A tryptophan in one of the target's helices, next to a short loop of asparagine, glycine and alanine, is the landmark of this binding site. The target is a mycothiol-dependent maleylpyruvate isomerase metal-binding domain-containing protein from unclassified Chloroflexota, possibly just one domain of it. The binder is a nanobody, numbered sequentially along its chain. All structures and outcomes here are computed, not measured.

Target: MTALLERVAESWREFRGSVREDDLARVTSAGWRVRDLLAHVVGWEAETARRLAVFRHDGVQLEPLLPVDEFNSDSVSRYARLSATTLLDELDRTHRALVAEVGSLSDEQLRENGAWAAAIVAGNTFEHYAEHRQELPR

Starting nanobody: QVQLVESGGGLVQAGGSLRLSCAASGFTIIGAYMYWYRQAPGKEREWVAAINDDGDFIEYADSVKGRFTISRDNAKNTVYLQMNSLKPEDTAVYYCYVPKQQNYWGQGTQVTVSA

The predicted pose of the binder on its target:
Amino acid sequence: MTALLERVAESWREFRGSVREDDLARVTSAGWRVRDLLAHVVGWEAETARRLAVFRHDGVQLEPLLPVDEFNSDSVSRYARLSATTLLDELDRTHRALVAEVGSLSDEQLRENGAWAAAIVAGNTFEHYAEHRQELPR
Amino acid sequence: QVQLVESGGGLVQAGGSLRLSCAASGFTIIGAYMYWYRQAPGKEREWVAAINDDGDFIEYADSVKGRFTISRDNAKNTVYLQMNSLKPEDTAVYYCYVPKQQNYWGQGTQVTVSA
């Protein structure tokens, strides 16, 4: 538990610290606006928290509800009209909710089925931030 | 695009060995947890083995512990499953799996163990 949360926290601090409010309209080398990248991260962290809650309650390893491209489009659309400040607040709130959901798992649940829960956290936090590192403005 | 391609399956006598490979493309396995699952006819997919990003966490399902070994070769972007002392009960399609934004699955490779 503690080592996973420490990796998440350290990678979050780096990821979050690389983005400021006045960066959100900038277009990355990949053609995304920074705000669309943030919406993409919000969407996947919220989905991960939902999957972990089901796992904690029912022991079920859910598939994500939508194909990747459709999910990403929905996330971008969902946050498209937020101000930069409100989007950053939502990013911070969603991440805190994910961290809280990880902390609600028992150590046994965290280890089950080859540490599946730890793996989806990793894939949607520190591994995910690393995948987008070159697109970040700072 | 994330792709996982399994190979190395086949027909083998009970007590024999096979080595499965999972070649990944569209991402590096460095920093990723990698998994083997299997599915026998008429059964649900079941977890077999897991290895974490740097190889210091390795776990197996009880039914294969001591007989199967998962390993990774980051330079080749490939994960392996060495299967020894094979039993008819090990007959299944074996899948490589990585939990990213989505659960990415390979196409599977058939392992058939004859009595």

Each candidate makes one mutation in the incumbent, the best nanobody so far, and replaces it only by coming out ahead.

## Position 31

The first candidate changes glycine 31 to arginine in CDR1, where the glycine grazes the target's Glu127. The prediction puts it about level with the starting design, which stays. Arginine only brushes Glu127 and Ala130, forming no salt bridge.

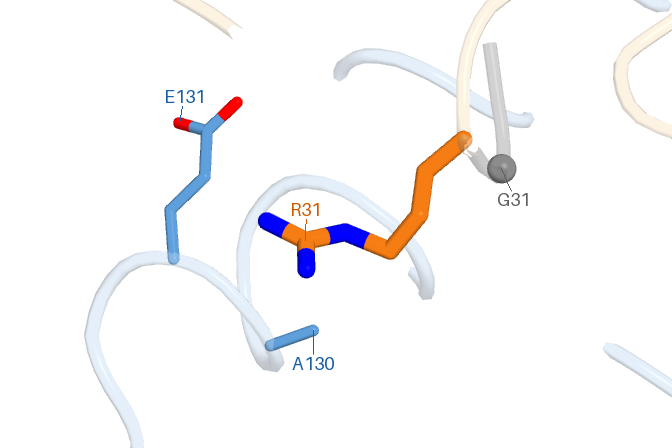
Glycine 31 to arginine near target Ala130 and Glu131, with the old residue gray, the new orange and the target's residues blue. Throughout, dashed lines are the polar contacts of just the one model drawn; the text follows the consensus of the predictions, so the two can differ.

## Position 102

In CDR3, Gln102 rests against the target's Pro64, Pro67 and Val68 and hydrogen-bonds to the Leu66 backbone. Mutating glutamine 102 to glycine comes out ahead in the prediction, giving a new incumbent. Glycine hardly touches Trp44, Pro64 and Val68, but the binder's Tyr35 gains a hydrogen bond to the target's Trp116 backbone. Less bulk or a freer backbone may let the nanobody settle better.

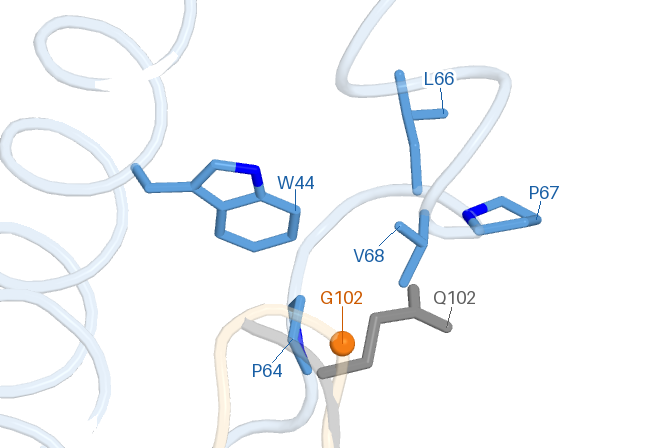
Glutamine 102 to glycine, with target Trp44, Pro64, Leu66, Pro67 and Val68.

## Position 35

Next is tyrosine 35 to leucine. This CDR1 tyrosine hydrogen-bonds to the target backbone at Gly114, Ala115 and Trp116 and lies against Gly114 and Ala119. The candidate comes out far behind in the prediction. Leucine merely skims Asn113, Gly114 and Ala119, and the binder's Gln101 loses its bond to the target's Gly123. Tyrosine's reach and hydroxyl are probably both missed.

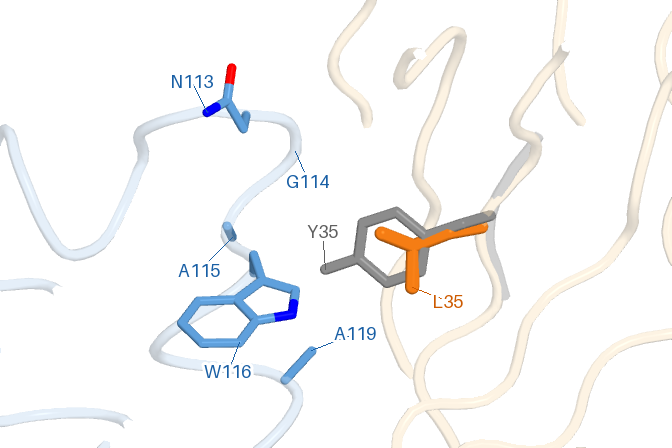
Tyrosine 35 to leucine, with target Asn113 to Trp116 and Ala119.

## Position 35 again

The same backbone contacts are at stake in tyrosine 35 to arginine. In the prediction, this candidate lands far behind. No reliable binding arrangement emerges, suggesting that a flexible, charged hydrogen-bond donor cannot stand in for the rigid ring.

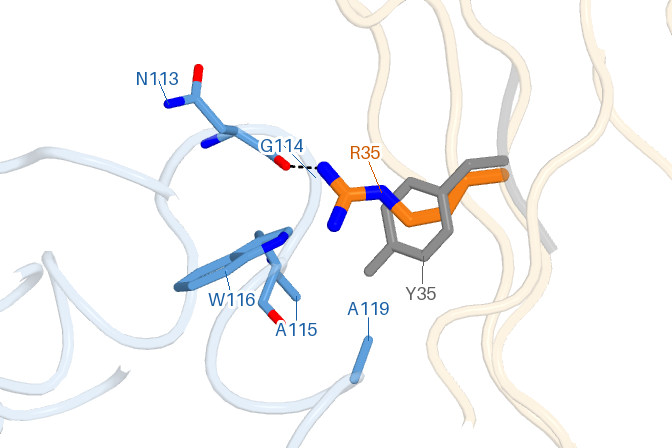
Tyrosine 35 to arginine, with target Asn113 to Trp116 and Ala119.

## Position 97

Tyr97 of CDR3 both leans on and hydrogen-bonds to the target's Trp116. With tyrosine 97 to arginine, the candidate comes out behind in the prediction. The Trp116 contacts vanish, and the new positive charge sits near the target's Arg51, which loses its bond to the binder's Asn103. Repulsion likely compounds the loss.

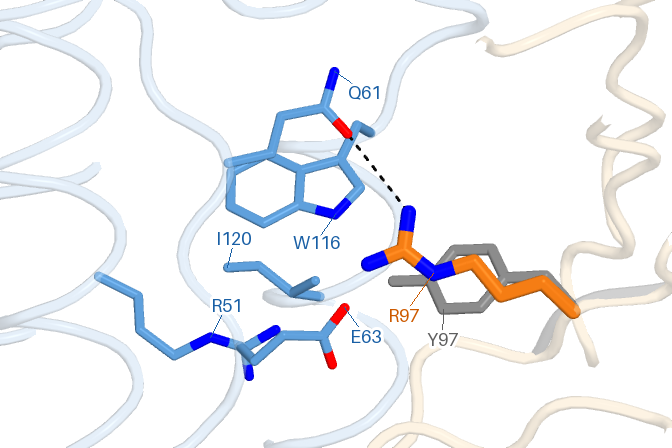
Tyrosine 97 to arginine, with target Arg51, Gln61, Glu63, Trp116 and Ile120.

## Position 103

Asparagine 103 to tryptophan replaces a CDR3 residue that hydrogen-bonds to the target's Arg51 and Glu63 and rests on Glu63 and Pro64. The prediction places it far behind. Tryptophan spreads over Arg51, Leu62, Glu63, Pro64 and Trp116 but makes neither hydrogen bond, and the binder's Tyr97 no longer lies against Trp116. The ring seems to crowd a polar spot.

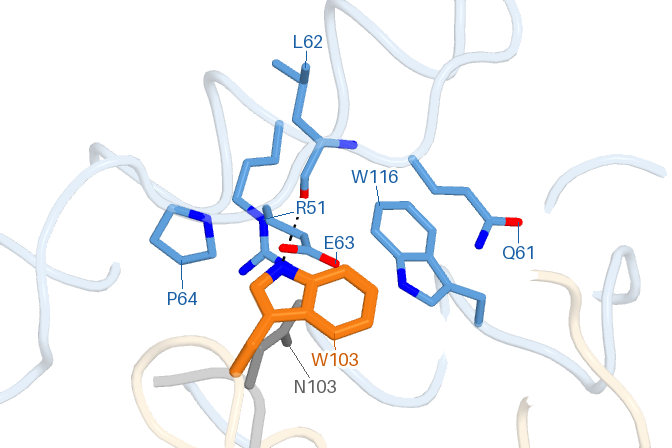
Asparagine 103 to tryptophan, with target Arg51, Gln61 to Pro64 and Trp116.

## Position 57

In CDR2, Phe57 covers the target's Gly114 and Ala115. Changing phenylalanine 57 to isoleucine leaves the candidate behind in the prediction. The shorter, branched side chain keeps no lasting contact, though that alone may not explain the result.

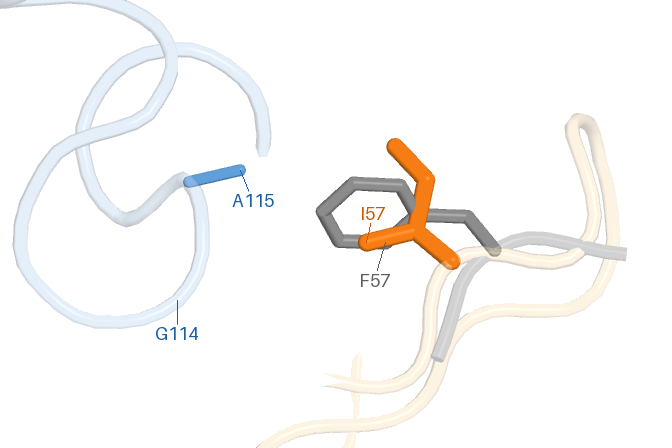
Phenylalanine 57 to isoleucine, with target Gly114 and Ala115.

## Position 103 again

Asparagine 103 to histidine alters the partner of the target's Arg51, Glu63 and Pro64. This candidate comes out behind in the prediction. Histidine keeps the Arg51 hydrogen bond and touches Pro64 and Trp116, but loses Glu63. A smaller, polar ring appears less disruptive than tryptophan, yet still fits less well than asparagine.

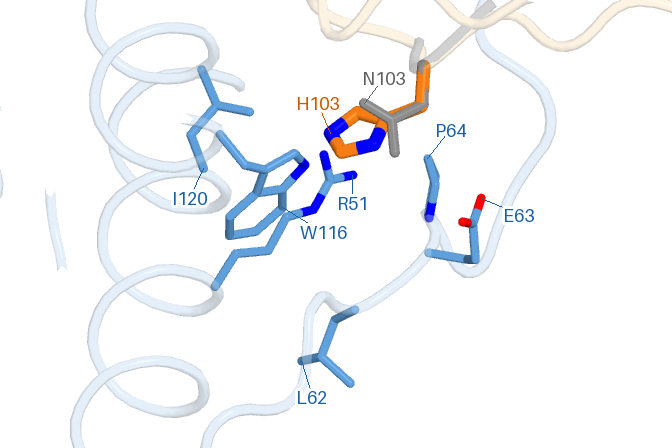
Asparagine 103 to histidine, with target Arg51, Leu62 to Pro64, Trp116 and Ile120.

## Position 50

Ala50 of CDR2 sits against the target's Gly114. Alanine 50 to serine adds just a hydroxyl, and comes out far behind in the prediction. Serine hydrogen-bonds to the Gly114 backbone, but the binder's Phe57 loses Gly114 and Ala115, and its Tyr35 loses the Trp116 bond. The new bond may shift a closely fitted patch.

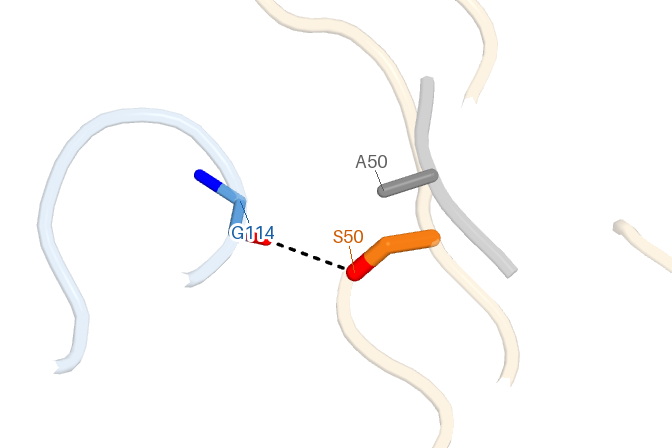
Alanine 50 to serine, with target Gly114.

## Position 97 again

Tyrosine 97 to phenylalanine removes the hydroxyl from the ring that meets the target's Trp116. The candidate falls behind in the prediction. Phenylalanine scarcely reaches Trp116, and the binder also loses Tyr35's bond to that residue and Lys100's salt bridge to the target's Glu127. The hydroxyl probably holds the ring in place.

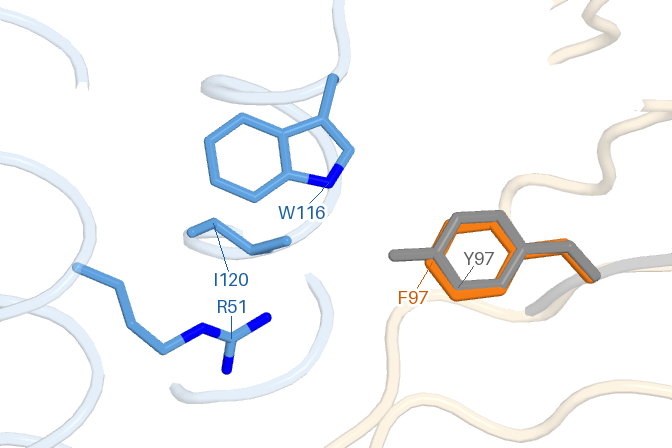
Tyrosine 97 to phenylalanine, with target Arg51, Trp116 and Ile120.

## Position 104

Tyr104 of CDR3 lies on the target's Val68. The prediction for tyrosine 104 to glutamate puts it behind the incumbent. Glutamate finds no stable partner, and the binder's Asn103 stops resting on the target's Glu63. A charge is presumably poor cover for a nonpolar valine.

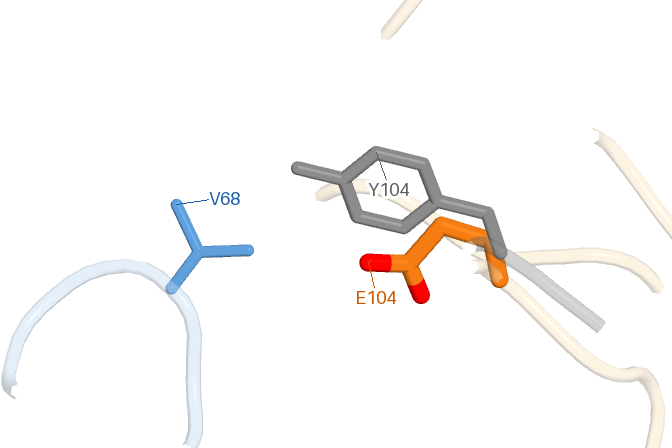
Tyrosine 104 to glutamate, with target Val68.

## Position 103, a third substitution

Asparagine 103 to aspartate keeps the shape but adds a charge where the amide bonds to the target's Arg51 and Glu63. It comes out ahead in the prediction and becomes the incumbent. Aspartate forms a salt bridge with Arg51 and still rests on Pro64. That compact pairing apparently outweighs losing the Glu63 bonds from this position and the binder's Trp105, along with Lys100's bridge to the target's Glu127.

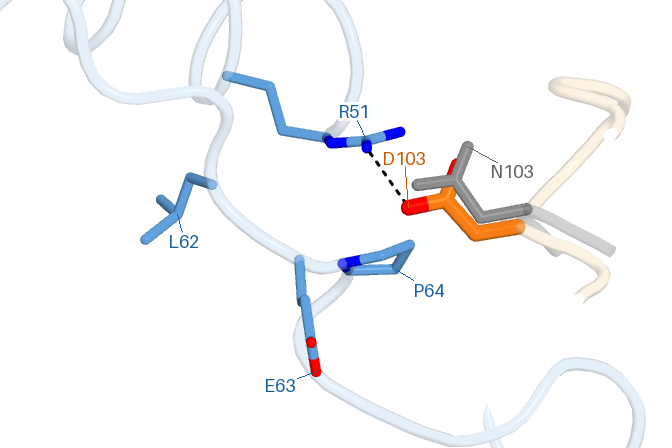
Asparagine 103 to aspartate, with target Arg51 and Leu62 to Pro64.

## Position 102 again

Glycine 102 to leucine puts a side chain where the incumbent only grazes the target's Trp44, Pro64 and Val68. The candidate comes out far behind in the prediction. Leucine meets Val68 and the binder's Gln101 gains a hydrogen bond to the target's Glu131, so contacts do not explain the drop. Since glycine also outdoes glutamine, the loop may need its smallness or flexibility.

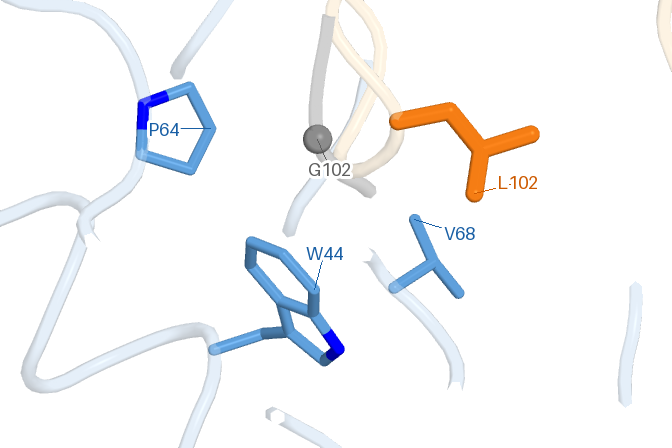
Glycine 102 to leucine, with target Trp44, Pro64 and Val68.

## Position 33

Tyr33 of CDR1 rests on the target's Ala119. With tyrosine 33 to leucine, the design slips behind in the prediction. Leucine touches the same alanine, so the contacts leave the cause unclear.

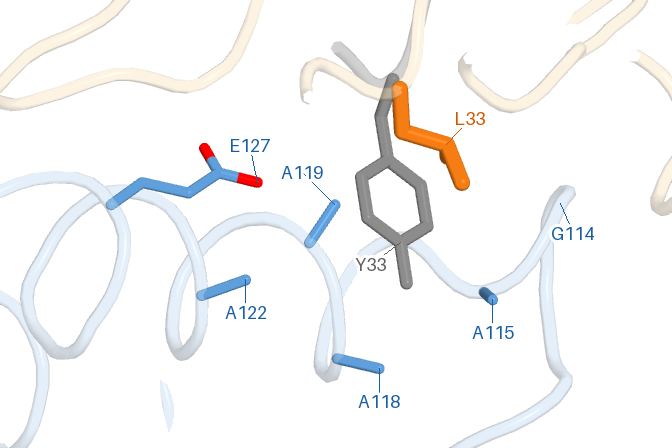
Tyrosine 33 to leucine, with target Gly114, Ala115, Ala118, Ala119, Ala122 and Glu127.

## Position 101

Gln101 of CDR3 lies against the target's Trp44 and His128 and hydrogen-bonds to the Gly123 backbone. Glutamine 101 to lysine comes out behind in the prediction. Lysine keeps both ring contacts, bridges to Glu131 and bonds to Asn124 through its backbone, while the binder's Lys100 regains the target's Glu127. The Gly123 bond is gone, however, and may matter more than these gains.

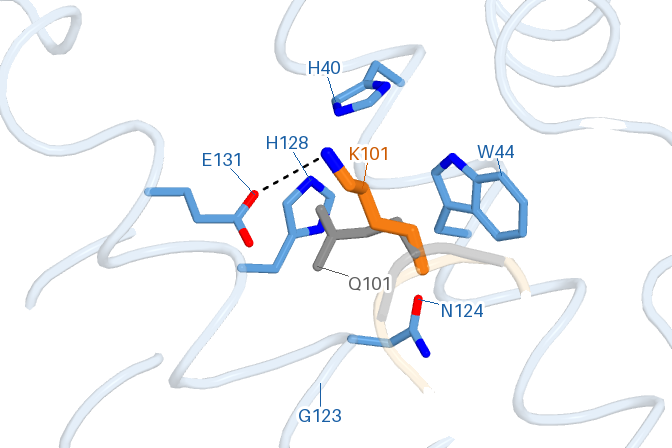
Glutamine 101 to lysine, with target His40, Trp44, Gly123, Asn124, His128 and Glu131.

## Position 100

Lysine 100 to arginine preserves the charge of a CDR3 residue that forms a salt bridge with the target's Glu131. In the prediction it comes out ahead, and it takes over as incumbent. Arginine retains the bridge and adds a hydrogen bond from its backbone to Asn124. Its broader charged group may reach the glutamate with the loop better seated.

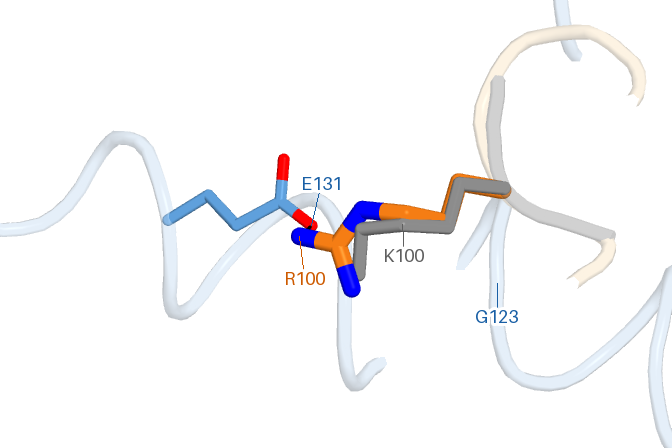
Lysine 100 to arginine, with target Gly123 and Glu131.

## Position 57 again

Phenylalanine 57 to methionine exchanges the ring over the target's Gly114 and Ala115 for a flexible chain. The two come out about even in the prediction, and the incumbent stays. Like isoleucine, methionine holds no consistent contact, but here the binder's Glu59 comes to rest on Gly114, perhaps compensating.

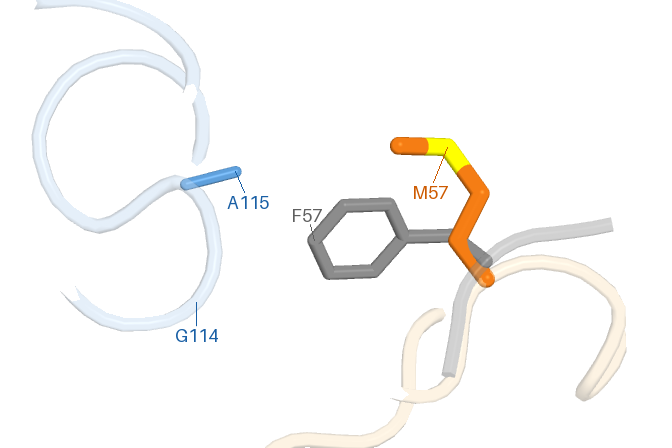
Phenylalanine 57 to methionine, with target Gly114 and Ala115.

## The final design

The best design carries glutamine 102 to glycine, asparagine 103 to aspartate and lysine 100 to arginine, all in CDR3. It comes out far ahead of the starting nanobody in the prediction, with a confidently modelled interface.

Final nanobody: QVQLVESGGGLVQAGGSLRLSCAASGFTIIGAYMYWYRQAPGKEREWVAAINDDGDFIEYADSVKGRFTISRDNAKNTVYLQMNSLKPEDTAVYYCYVPRQGDYWGQGTQVTVSA

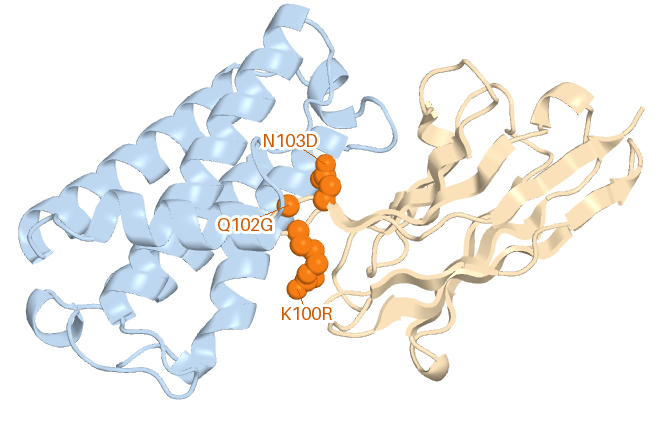
The final complex, with the target pale blue, the binder pale orange and the changed side chains as orange spheres.

## What the target wants

Around the target's Gly114 to Trp116, the predictions favor tyrosines at binder positions 35 and 97, whose hydroxyls make hydrogen bonds, and a small, nonpolar alanine at 50. They prefer tyrosine at 33 and 104, over the target's Ala119 and Val68, and accept phenylalanine or methionine at 57. Along CDR3 they favor arginine at 100 for the target's Glu131, glutamine at 101 for the Gly123 backbone, glycine at 102 and aspartate at 103 for Arg51.

They disfavor bulk at 102 and 103, a positive charge at 97 beside the target's Arg51, serine at 50, isoleucine at 57 and the tested replacements of the contacting tyrosines. A new hydrogen bond or salt bridge is not enough to improve predicted binding, especially when it costs contacts already in place.